Biochemist: An aspartate in a loop of the target sits between two antibody lysines, one from each chain. The target is a YdhG-like domain-containing protein from Arthrobacter, and the binder is an antibody Fv, numbered sequentially along each chain.

Target: MADTIDEYIGALDEGLKEAAAKARRVIDAGLPEAESRMWHGHPVWFLDGEPVALLKAYSKYVTFGLWKGQQIKDPSGKLEAGSRRMASVKLASEQYVDEQLFADWLRQARELEQES

Starting Fv: VH: DVQLQESGPSLVKPSQTLSLTCSVTGDSVTNGKWSWIRKFPGNRLEYMGYVNYEGDTYYNPSLKSRISITRDTSKNQYYLDLNSVTTEDTATYYCANGGGAYWGQGTLVTVSA VL: DIVLTQSPATLSVTPGNSVSLSCRASQSVKLALHWYQQKSHESPRLLIKAATTLLSGIPSRFSGSGSGTDFTLSINSVETEDFGMYFCQQSFRQPKTFGGGTKLEIK

Here is the predicted structure of the unmutated complex.
Amino acid sequence: MADTIDEYIGALDEGLKEAAAKARRVIDAGLPEAESRMWHGHPVWFLDGEPVALLKAYSKYVTFGLWKGQQIKDPSGKLEAGSRRMASVKLASEQYVDEQLFADWLRQARELEQES
Amino acid sequence: DVQLQESGPSLVKPSQTLSLTCSVTGDSVTNGKWSWIRKFPGNRLEYMGYVNYEGDTYYNPSLKSRISITRDTSKNQYYLDLNSVTTEDTATYYCANGGGAYWGQGTLVTVSA
Amino acid sequence: DIVLTQSPATLSVTPGNSVSLSCRASQSVKLALHWYQQKSHESPRLLIKAATTLLSGIPSRFSGSGSGTDFTLSINSVETEDFGMYFCQQSFRQPKTFGGGTKLEIK
């Protein structure tokens, strides 16, 4: 399996590769103090030792997930609630990467970690 | 207004377990992370570990199997147990929230025969 | 472990003058570098998080800069209440580690 995030993204089919690369850049910018690394077979961003954000590729989309995503205010409704506190969005291509919207979600996620 | 306060013995004998309590008011120990940090003579700070909102723990590898951090959500407290102490564990022990914005006042624990 | 090296160990200053305190990391910690003040008989006080973000209630004469491995805490026009120890701390990679501190004292 891929040992680095670069290897993981580089191994994706072209459309998903572009989506993951763009999403990664947005996440890196939104969590500038995060350690990012492969964890459980996909990219994960950690703040202060806690997982905050993930990217995970499937056959037809890349999931951008947030561990505390259900606590994020999202007027767009694009964040889909998952298990526990998580929420995510599916990125079928790079056009699905809404940089301003995702930056706001990441700002809130970062603030949630700083409040704890 | 979040406040943390350490309590426990100030003197512990070598080979015994050092046990401390942090009492939290103004926030729940089920929110975020709750840490233990110690300061040795000579101003060296060491991050010991934390317990998070789900009850999961992280421990500094320098302390290996000697450390345990637990919590009691009904009392809004969390605890440090440090086993098999030596004189090198003499330090001021602090509890703090994970972000470091709130600290207890610190408690000096001396390990001496 | 990531080692943080603070310099100088001691900095003597006359109130009203400005100072800069250095923290160097043994490897990149990106922006996950924080600054604490600890005065005698007090607990550490967080001043700056994530290299540059001043906490609420901290005087604006404090500022932080840097990223990666080289970080600076600046104090413009030092006041008598600013004397004490200053520590940097990284939260990029576990275990979290602290620098050895800089003592700011009256000249």

Structural biologist: That is Asp48, salt-bridged to heavy-chain Lys33 and light-chain Lys96. Every structure and binding outcome here is predicted from modelled interfaces, not measured. Each step is compared with the incumbent, the best design so far.

Biochemist: Take light-chain serine in place of Ala32 and tyrosine in place of Phe92. Where does that stand against the starting design?

Structural biologist: Far behind, by prediction. Ala32 rests on target Glu33, and Phe92 on Ala34 and Glu35. Each swap adds just a hydroxyl, yet no reliable pose emerges, so the cause is unclear.

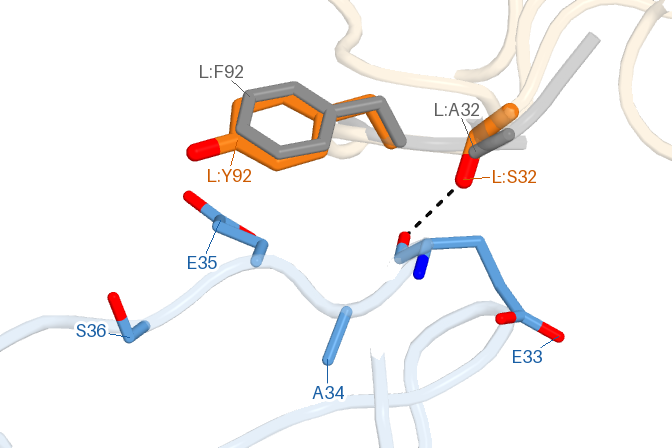
Light-chain Tyr92 and Ser32 near target Glu33 to Ser36, with old side chains gray, new ones orange and target residues blue. In every panel, a dashed line is a polar contact in that particular model; the text follows the consensus of the predictions, so the two can differ.

Biochemist: How does light-chain phenylalanine in place of Leu31, with histidine in place of Phe92, rank?

Structural biologist: Far below the incumbent in predicted binding. Leu31 lies against target Pro32 and Glu33, so both swaps alter nonpolar contacts along one stretch. The variant cannot be placed confidently.

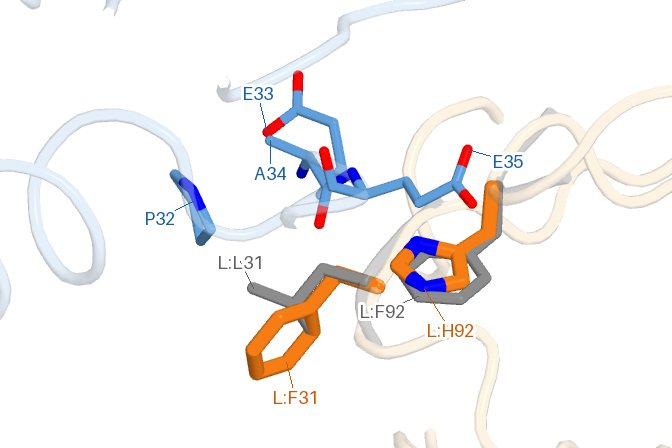
Light-chain His92 and Phe31 near target Pro32 to Glu35.

Biochemist: Is light-chain lysine in place of Phe92, with histidine in place of Arg93, any worse?

Structural biologist: Yes, it is predicted to be far worse, with no dependable pose. Arg93 forms a salt bridge with target Glu35, which a mostly neutral histidine would hardly replace. The Phe92 ring goes too.

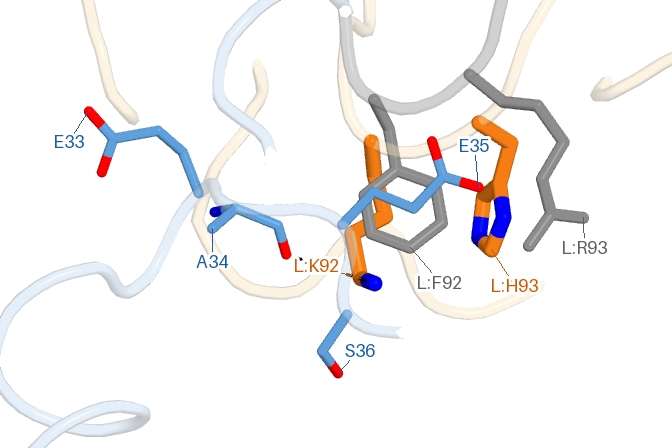
Light-chain Lys92 and His93 near target Glu33 to Ser36.

Biochemist: Where do heavy-chain phenylalanine in place of Tyr53 and aspartate in place of Glu54 leave us?

Structural biologist: Far behind in the prediction. In CDR-H2, Tyr53 leans on target Lys68 and Arg85, while Glu54 pairs with Arg84. A missing hydroxyl or shorter acid could matter, but the pose is too uncertain to tell.

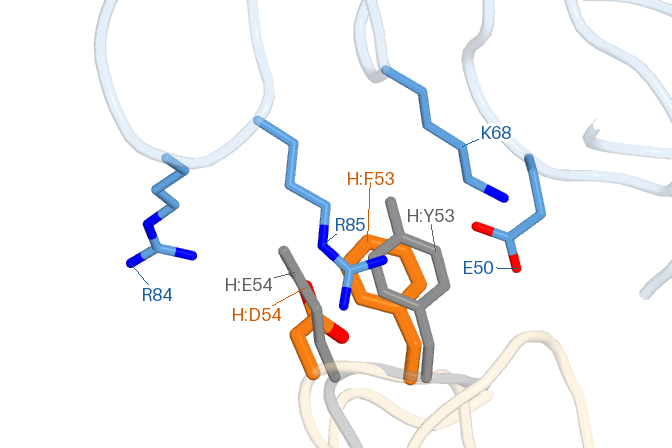
Heavy-chain Phe53 and Asp54 near target Glu50, Lys68, Arg84 and Arg85.

Biochemist: How would you rank serine in place of heavy-chain Lys33, with tryptophan in place of light-chain Phe92?

Structural biologist: Far lower, as computed, and without a trustworthy pose. Lys33 holds target Asp48 by both charge and a backbone hydrogen bond. Serine lacks that charge and reach, though the bulkier tryptophan may also contribute.

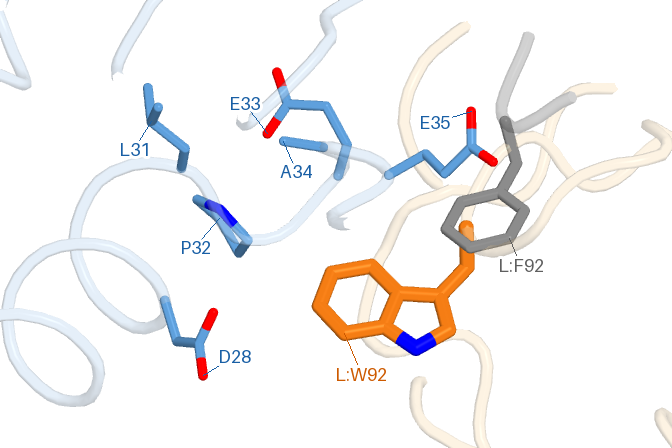
Light-chain Trp92 near target Asp28 and Leu31 to Glu35.

Biochemist: Is light-chain asparagine in place of both Leu31 and Arg93 worse?

Structural biologist: Yes, predicted binding is worse. Asn31 keeps target Glu33 but loses Pro32, and Asn93 trades the Glu35 salt bridge for a hydrogen bond. Light-chain Ser91 also slips off Asp48. Less packing and charge pairing could account for it.

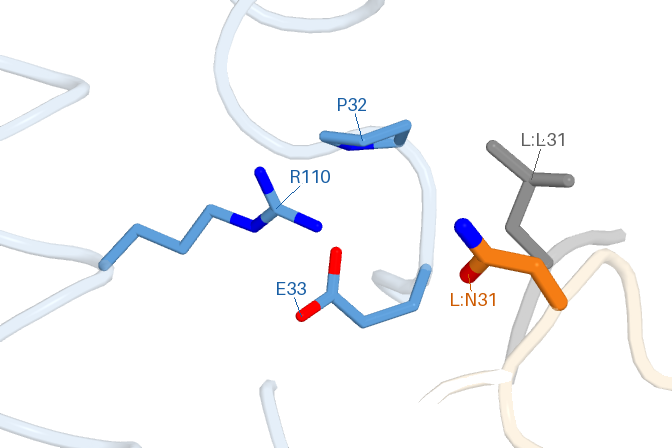
Light-chain Asn31 near target Pro32, Glu33 and Arg110.

Biochemist: Where does threonine in place of heavy-chain Gly32, with alanine in place of light-chain Leu31, stand?

Structural biologist: About level, by prediction. Thr32 hydrogen-bonds to target Ser116, which glycine only grazes. Ala31 retains Pro32 and Glu33 and adds a backbone hydrogen bond to Pro32. Light-chain Gln94 gains a bond to the Asp48 backbone, but Arg93 stops packing against Glu35. Gains and losses may cancel, and the incumbent stays.

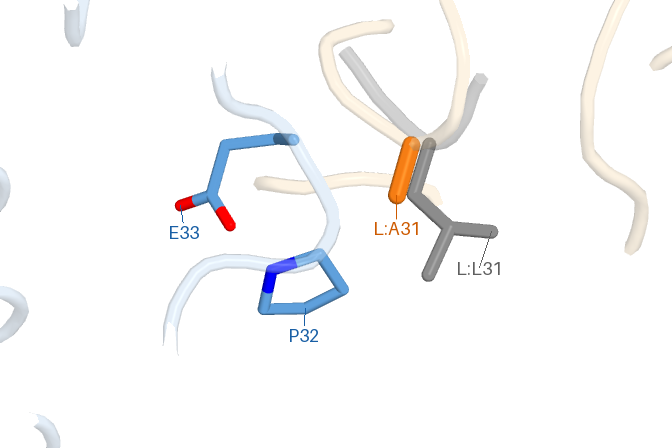
Light-chain Ala31 beside target Pro32 and Glu33.

Biochemist: How does tyrosine in place of heavy-chain Lys33, with isoleucine in place of light-chain Leu31, rank?

Structural biologist: Below the incumbent in predicted binding. Tyr33 touches target Glu50 and Ser116 and hydrogen-bonds to Glu113, but gives up Asp48. Ile31 keeps leucine's contacts. I suspect the lost salt bridge, which a new hydrogen bond from light-chain Ser91 to Asp48 apparently cannot replace.

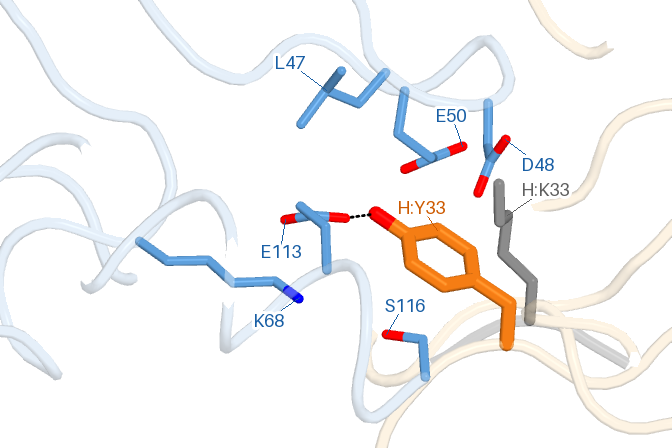
Heavy-chain Tyr33 near target Asp48, Glu50, Glu113 and Ser116.

Biochemist: Is heavy-chain phenylalanine in place of both Tyr50 and Tyr53 worse?

Structural biologist: Yes, far worse in the model, which finds no convincing pose. Tyr50 hydrogen-bonds to target Glu50 and the Gly49 backbone, and phenylalanine has no hydroxyl to offer. But Phe53 also appears in an earlier large drop, so either swap could be responsible.

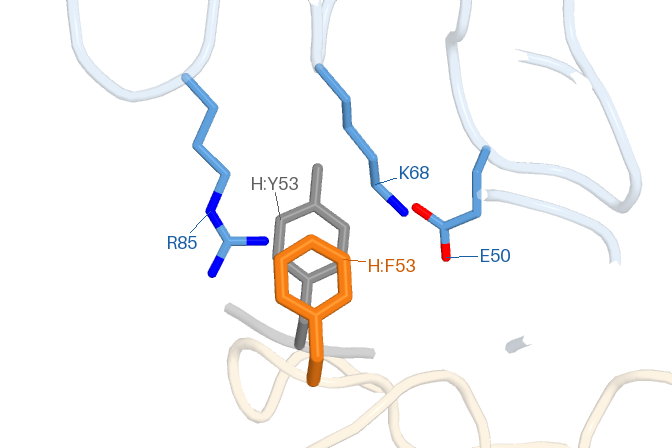
Heavy-chain Phe53 near target Glu50, Lys68 and Arg85.

Biochemist: Where does glutamate in place of heavy-chain Tyr53, with valine in place of light-chain Leu55, stand?

Structural biologist: Ahead, by prediction, and both swaps carry forward. Where tyrosine simply rests against target Lys68 and Arg85, Glu53 forms salt bridges with both, suiting this basic patch. Neither leucine nor valine at 55 touches the target steadily. The bridges are a plausible explanation, though the swaps come together.

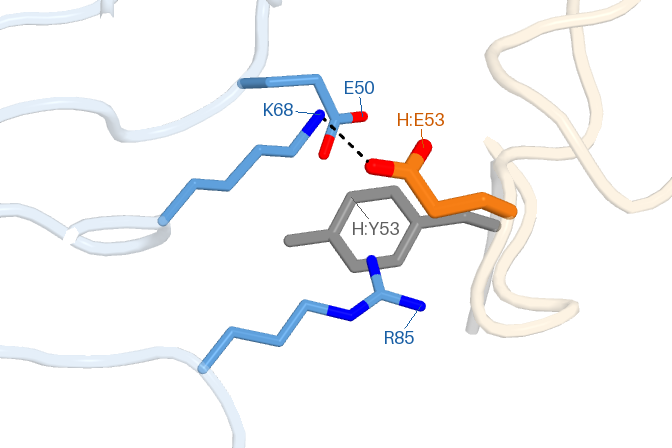
Heavy-chain Glu53 near target Glu50, Lys68 and Arg85.

Biochemist: How should tyrosine in place of heavy-chain Asn52, with asparagine in place of light-chain Phe92, be ranked?

Structural biologist: Far below the new incumbent, as predicted. Asn52 hydrogen-bonds to target Glu50, and Phe92 covers Ala34 and Glu35. With no settled pose, I cannot separate the two swaps.

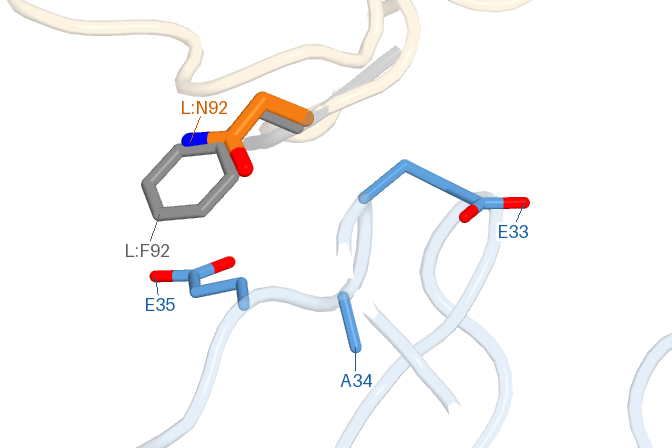
Light-chain Asn92 near target Glu33, Ala34 and Glu35.

Biochemist: Is light-chain proline in place of Ala50, with glutamate in place of Ser91, worse?

Structural biologist: Yes, the prediction is far worse. Pro50, like alanine, only brushes target Glu33 and Arg110, and now Gln114 too. Glu91 keeps serine's contact with Asp48 but puts negative charge beside it. Repulsion seems likely, though proline might also strain CDR-L2.

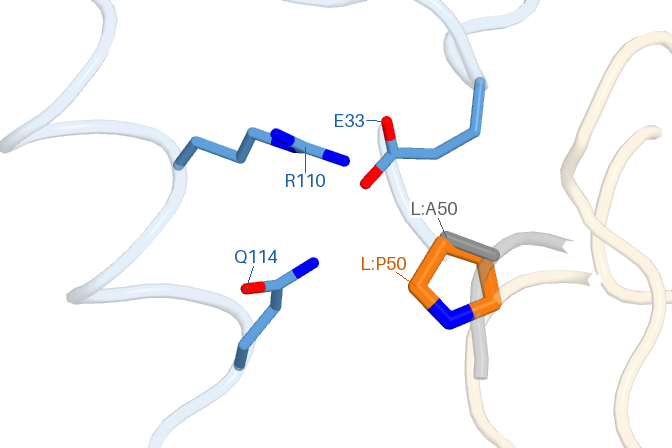
Light-chain Pro50 near target Glu33, Arg110 and Gln114.

Biochemist: Where does heavy-chain tyrosine in place of Glu53, with glycine in place of Ala101, stand?

Structural biologist: Roughly level in predicted binding, so the incumbent keeps Glu53. The salt bridges to target Lys68 and Arg85 revert to packing, and position 101 makes no lasting contact either way. That cautions against crediting Glu53 alone for the earlier gain. Light-chain Val55 or the new glycine may act indirectly, but the contacts don't explain it.

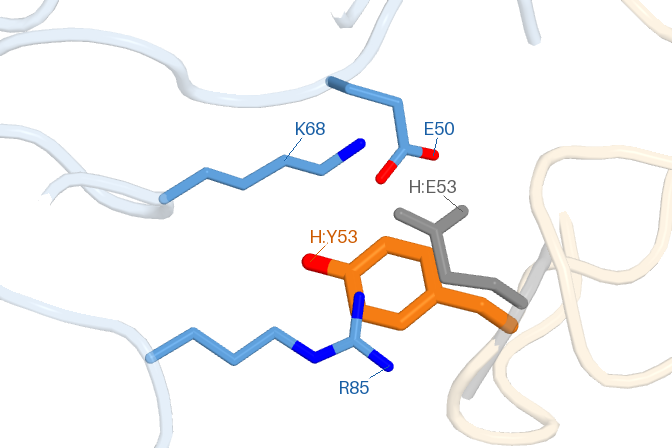
Heavy-chain Tyr53 near target Glu50, Lys68 and Arg85.

Biochemist: How does light-chain aspartate in place of Lys30, with glutamate in place of Leu31, rank?

Structural biologist: Far lower by prediction, with no credible pose. Lys30 hydrogen-bonds to the backbone of target Ala34, and Leu31 covers Pro32 and Glu33. Two acids near Glu33 would probably be repelled.

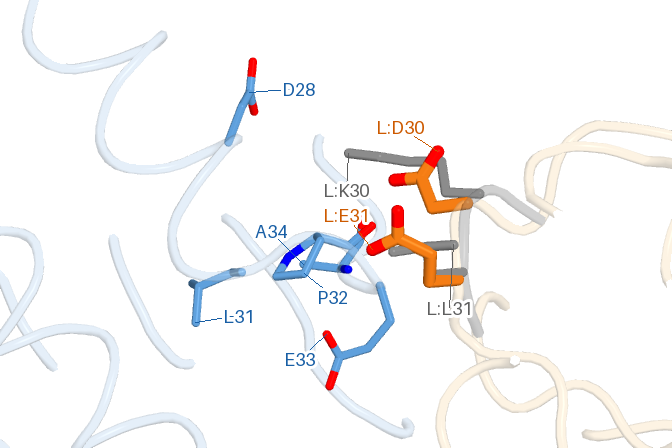
Light-chain Asp30 and Glu31, laid onto the earlier design's pose, near target Asp28 and Leu31 to Ala34.

Biochemist: Is tryptophan in place of heavy-chain Tyr50, with tyrosine in place of light-chain Arg93, worse?

Structural biologist: Yes, it is expected to bind less well. Trp50 still lies against target Glu50 but loses the hydrogen bond, and Tyr93 scarcely reaches Glu35, leaving no salt bridge. Heavy-chain Lys33 gains a bridge to Glu50 while packing less against Asp48, and light-chain Gln94 bonds to Asp48. That apparently doesn't compensate.

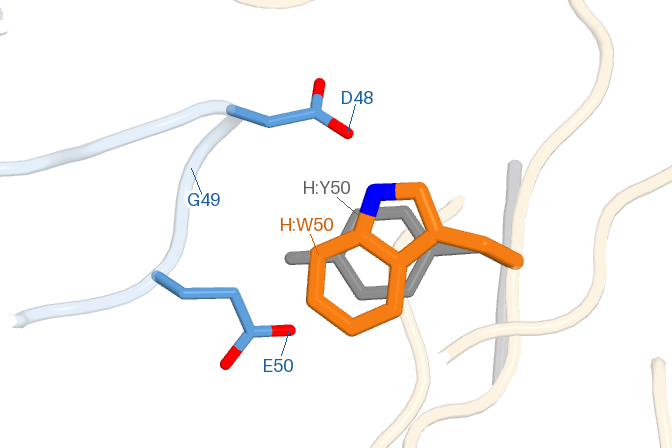
Heavy-chain Trp50 near target Asp48, Gly49 and Glu50.

Biochemist: Where does light-chain aspartate in place of Leu31, with glutamate in place of Ala32, stand?

Structural biologist: Far behind in the prediction, and the pose is unresolved. Both original nonpolar residues touch target Glu33, so like charges are again a reasonable suspect.

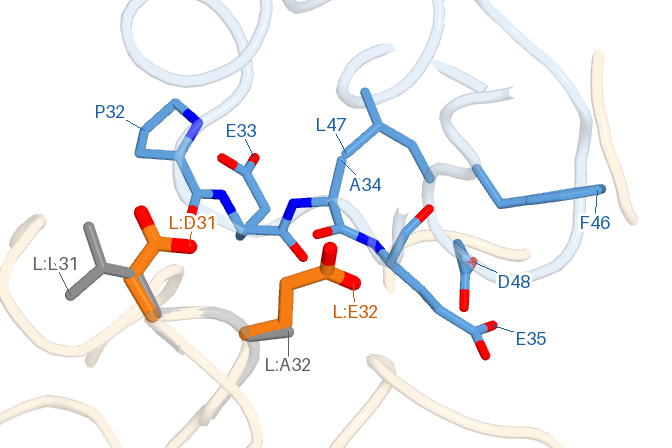
Light-chain Glu32 and Asp31, laid onto the earlier design's pose, near target Pro32 to Glu35 and Phe46 to Asp48.

Biochemist: How does heavy-chain tyrosine in place of Asn52, with asparagine in place of Asp56, rank?

Structural biologist: Above the incumbent in predicted binding, so both are kept. Tyr52 still packs against target Glu50 and reaches Lys68 and Glu113 with hydrogen bonds. Asn56 takes over hydrogen bonding to Glu50, where the negatively charged aspartate has no steady contact. The earlier drop with Tyr52 may therefore reflect losing light-chain Phe92, or lacking Asn56.

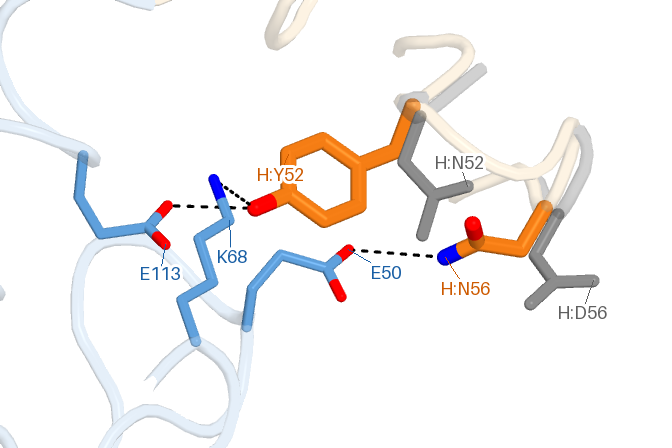
Heavy-chain Tyr52 and Asn56 near target Glu50, Lys68 and Glu113.

Biochemist: Which design is best overall?

Structural biologist: That one, with heavy-chain Tyr52, Glu53 and Asn56 and light-chain Val55. It is predicted to bind far better than the start, with moderate confidence in the interface.

Final Fv: VH: DVQLQESGPSLVKPSQTLSLTCSVTGDSVTNGKWSWIRKFPGNRLEYMGYVYEEGNTYYNPSLKSRISITRDTSKNQYYLDLNSVTTEDTATYYCANGGGAYWGQGTLVTVSA VL: DIVLTQSPATLSVTPGNSVSLSCRASQSVKLALHWYQQKSHESPRLLIKAATTLVSGIPSRFSGSGSGTDFTLSINSVETEDFGMYFCQQSFRQPKTFGGGTKLEIK

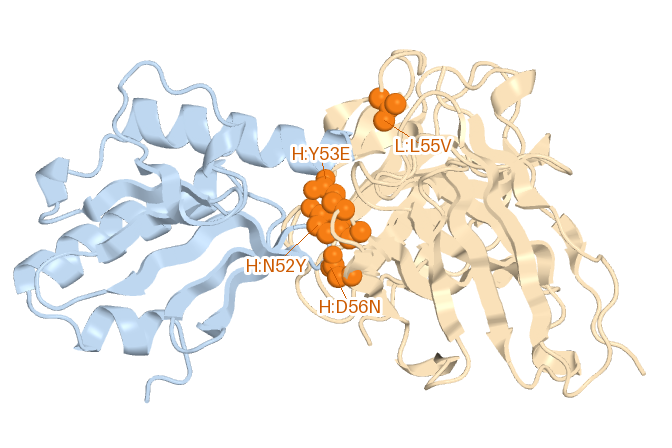
The final complex, with the target pale blue, the binder pale orange and side chains that differ from the start as orange spheres.

Biochemist: So what does this target want from a binder?

Structural biologist: The predictions favor positive charges and hydrogen-bond donors facing its acids. That means heavy-chain Lys33 and light-chain Lys96 at Asp48, light-chain Arg93 at Glu35, and heavy-chain Tyr50 and Asn56 at Glu50, with Tyr52 reaching Lys68 and Glu113. Acids suit the basic patch, where heavy-chain Glu53 pairs with Lys68 and Arg85, and Glu54 now with Arg85, although tyrosine also serves at 53.

Along target Pro32 to Glu35, they favor nonpolar packing from light-chain Leu31, Ala32 and Phe92, with alanine tolerable at 31. They disfavor acids at light-chain 30 to 32 and 91, and every variant that replaces Phe92. Since all swaps come in pairs, these preferences remain inferences.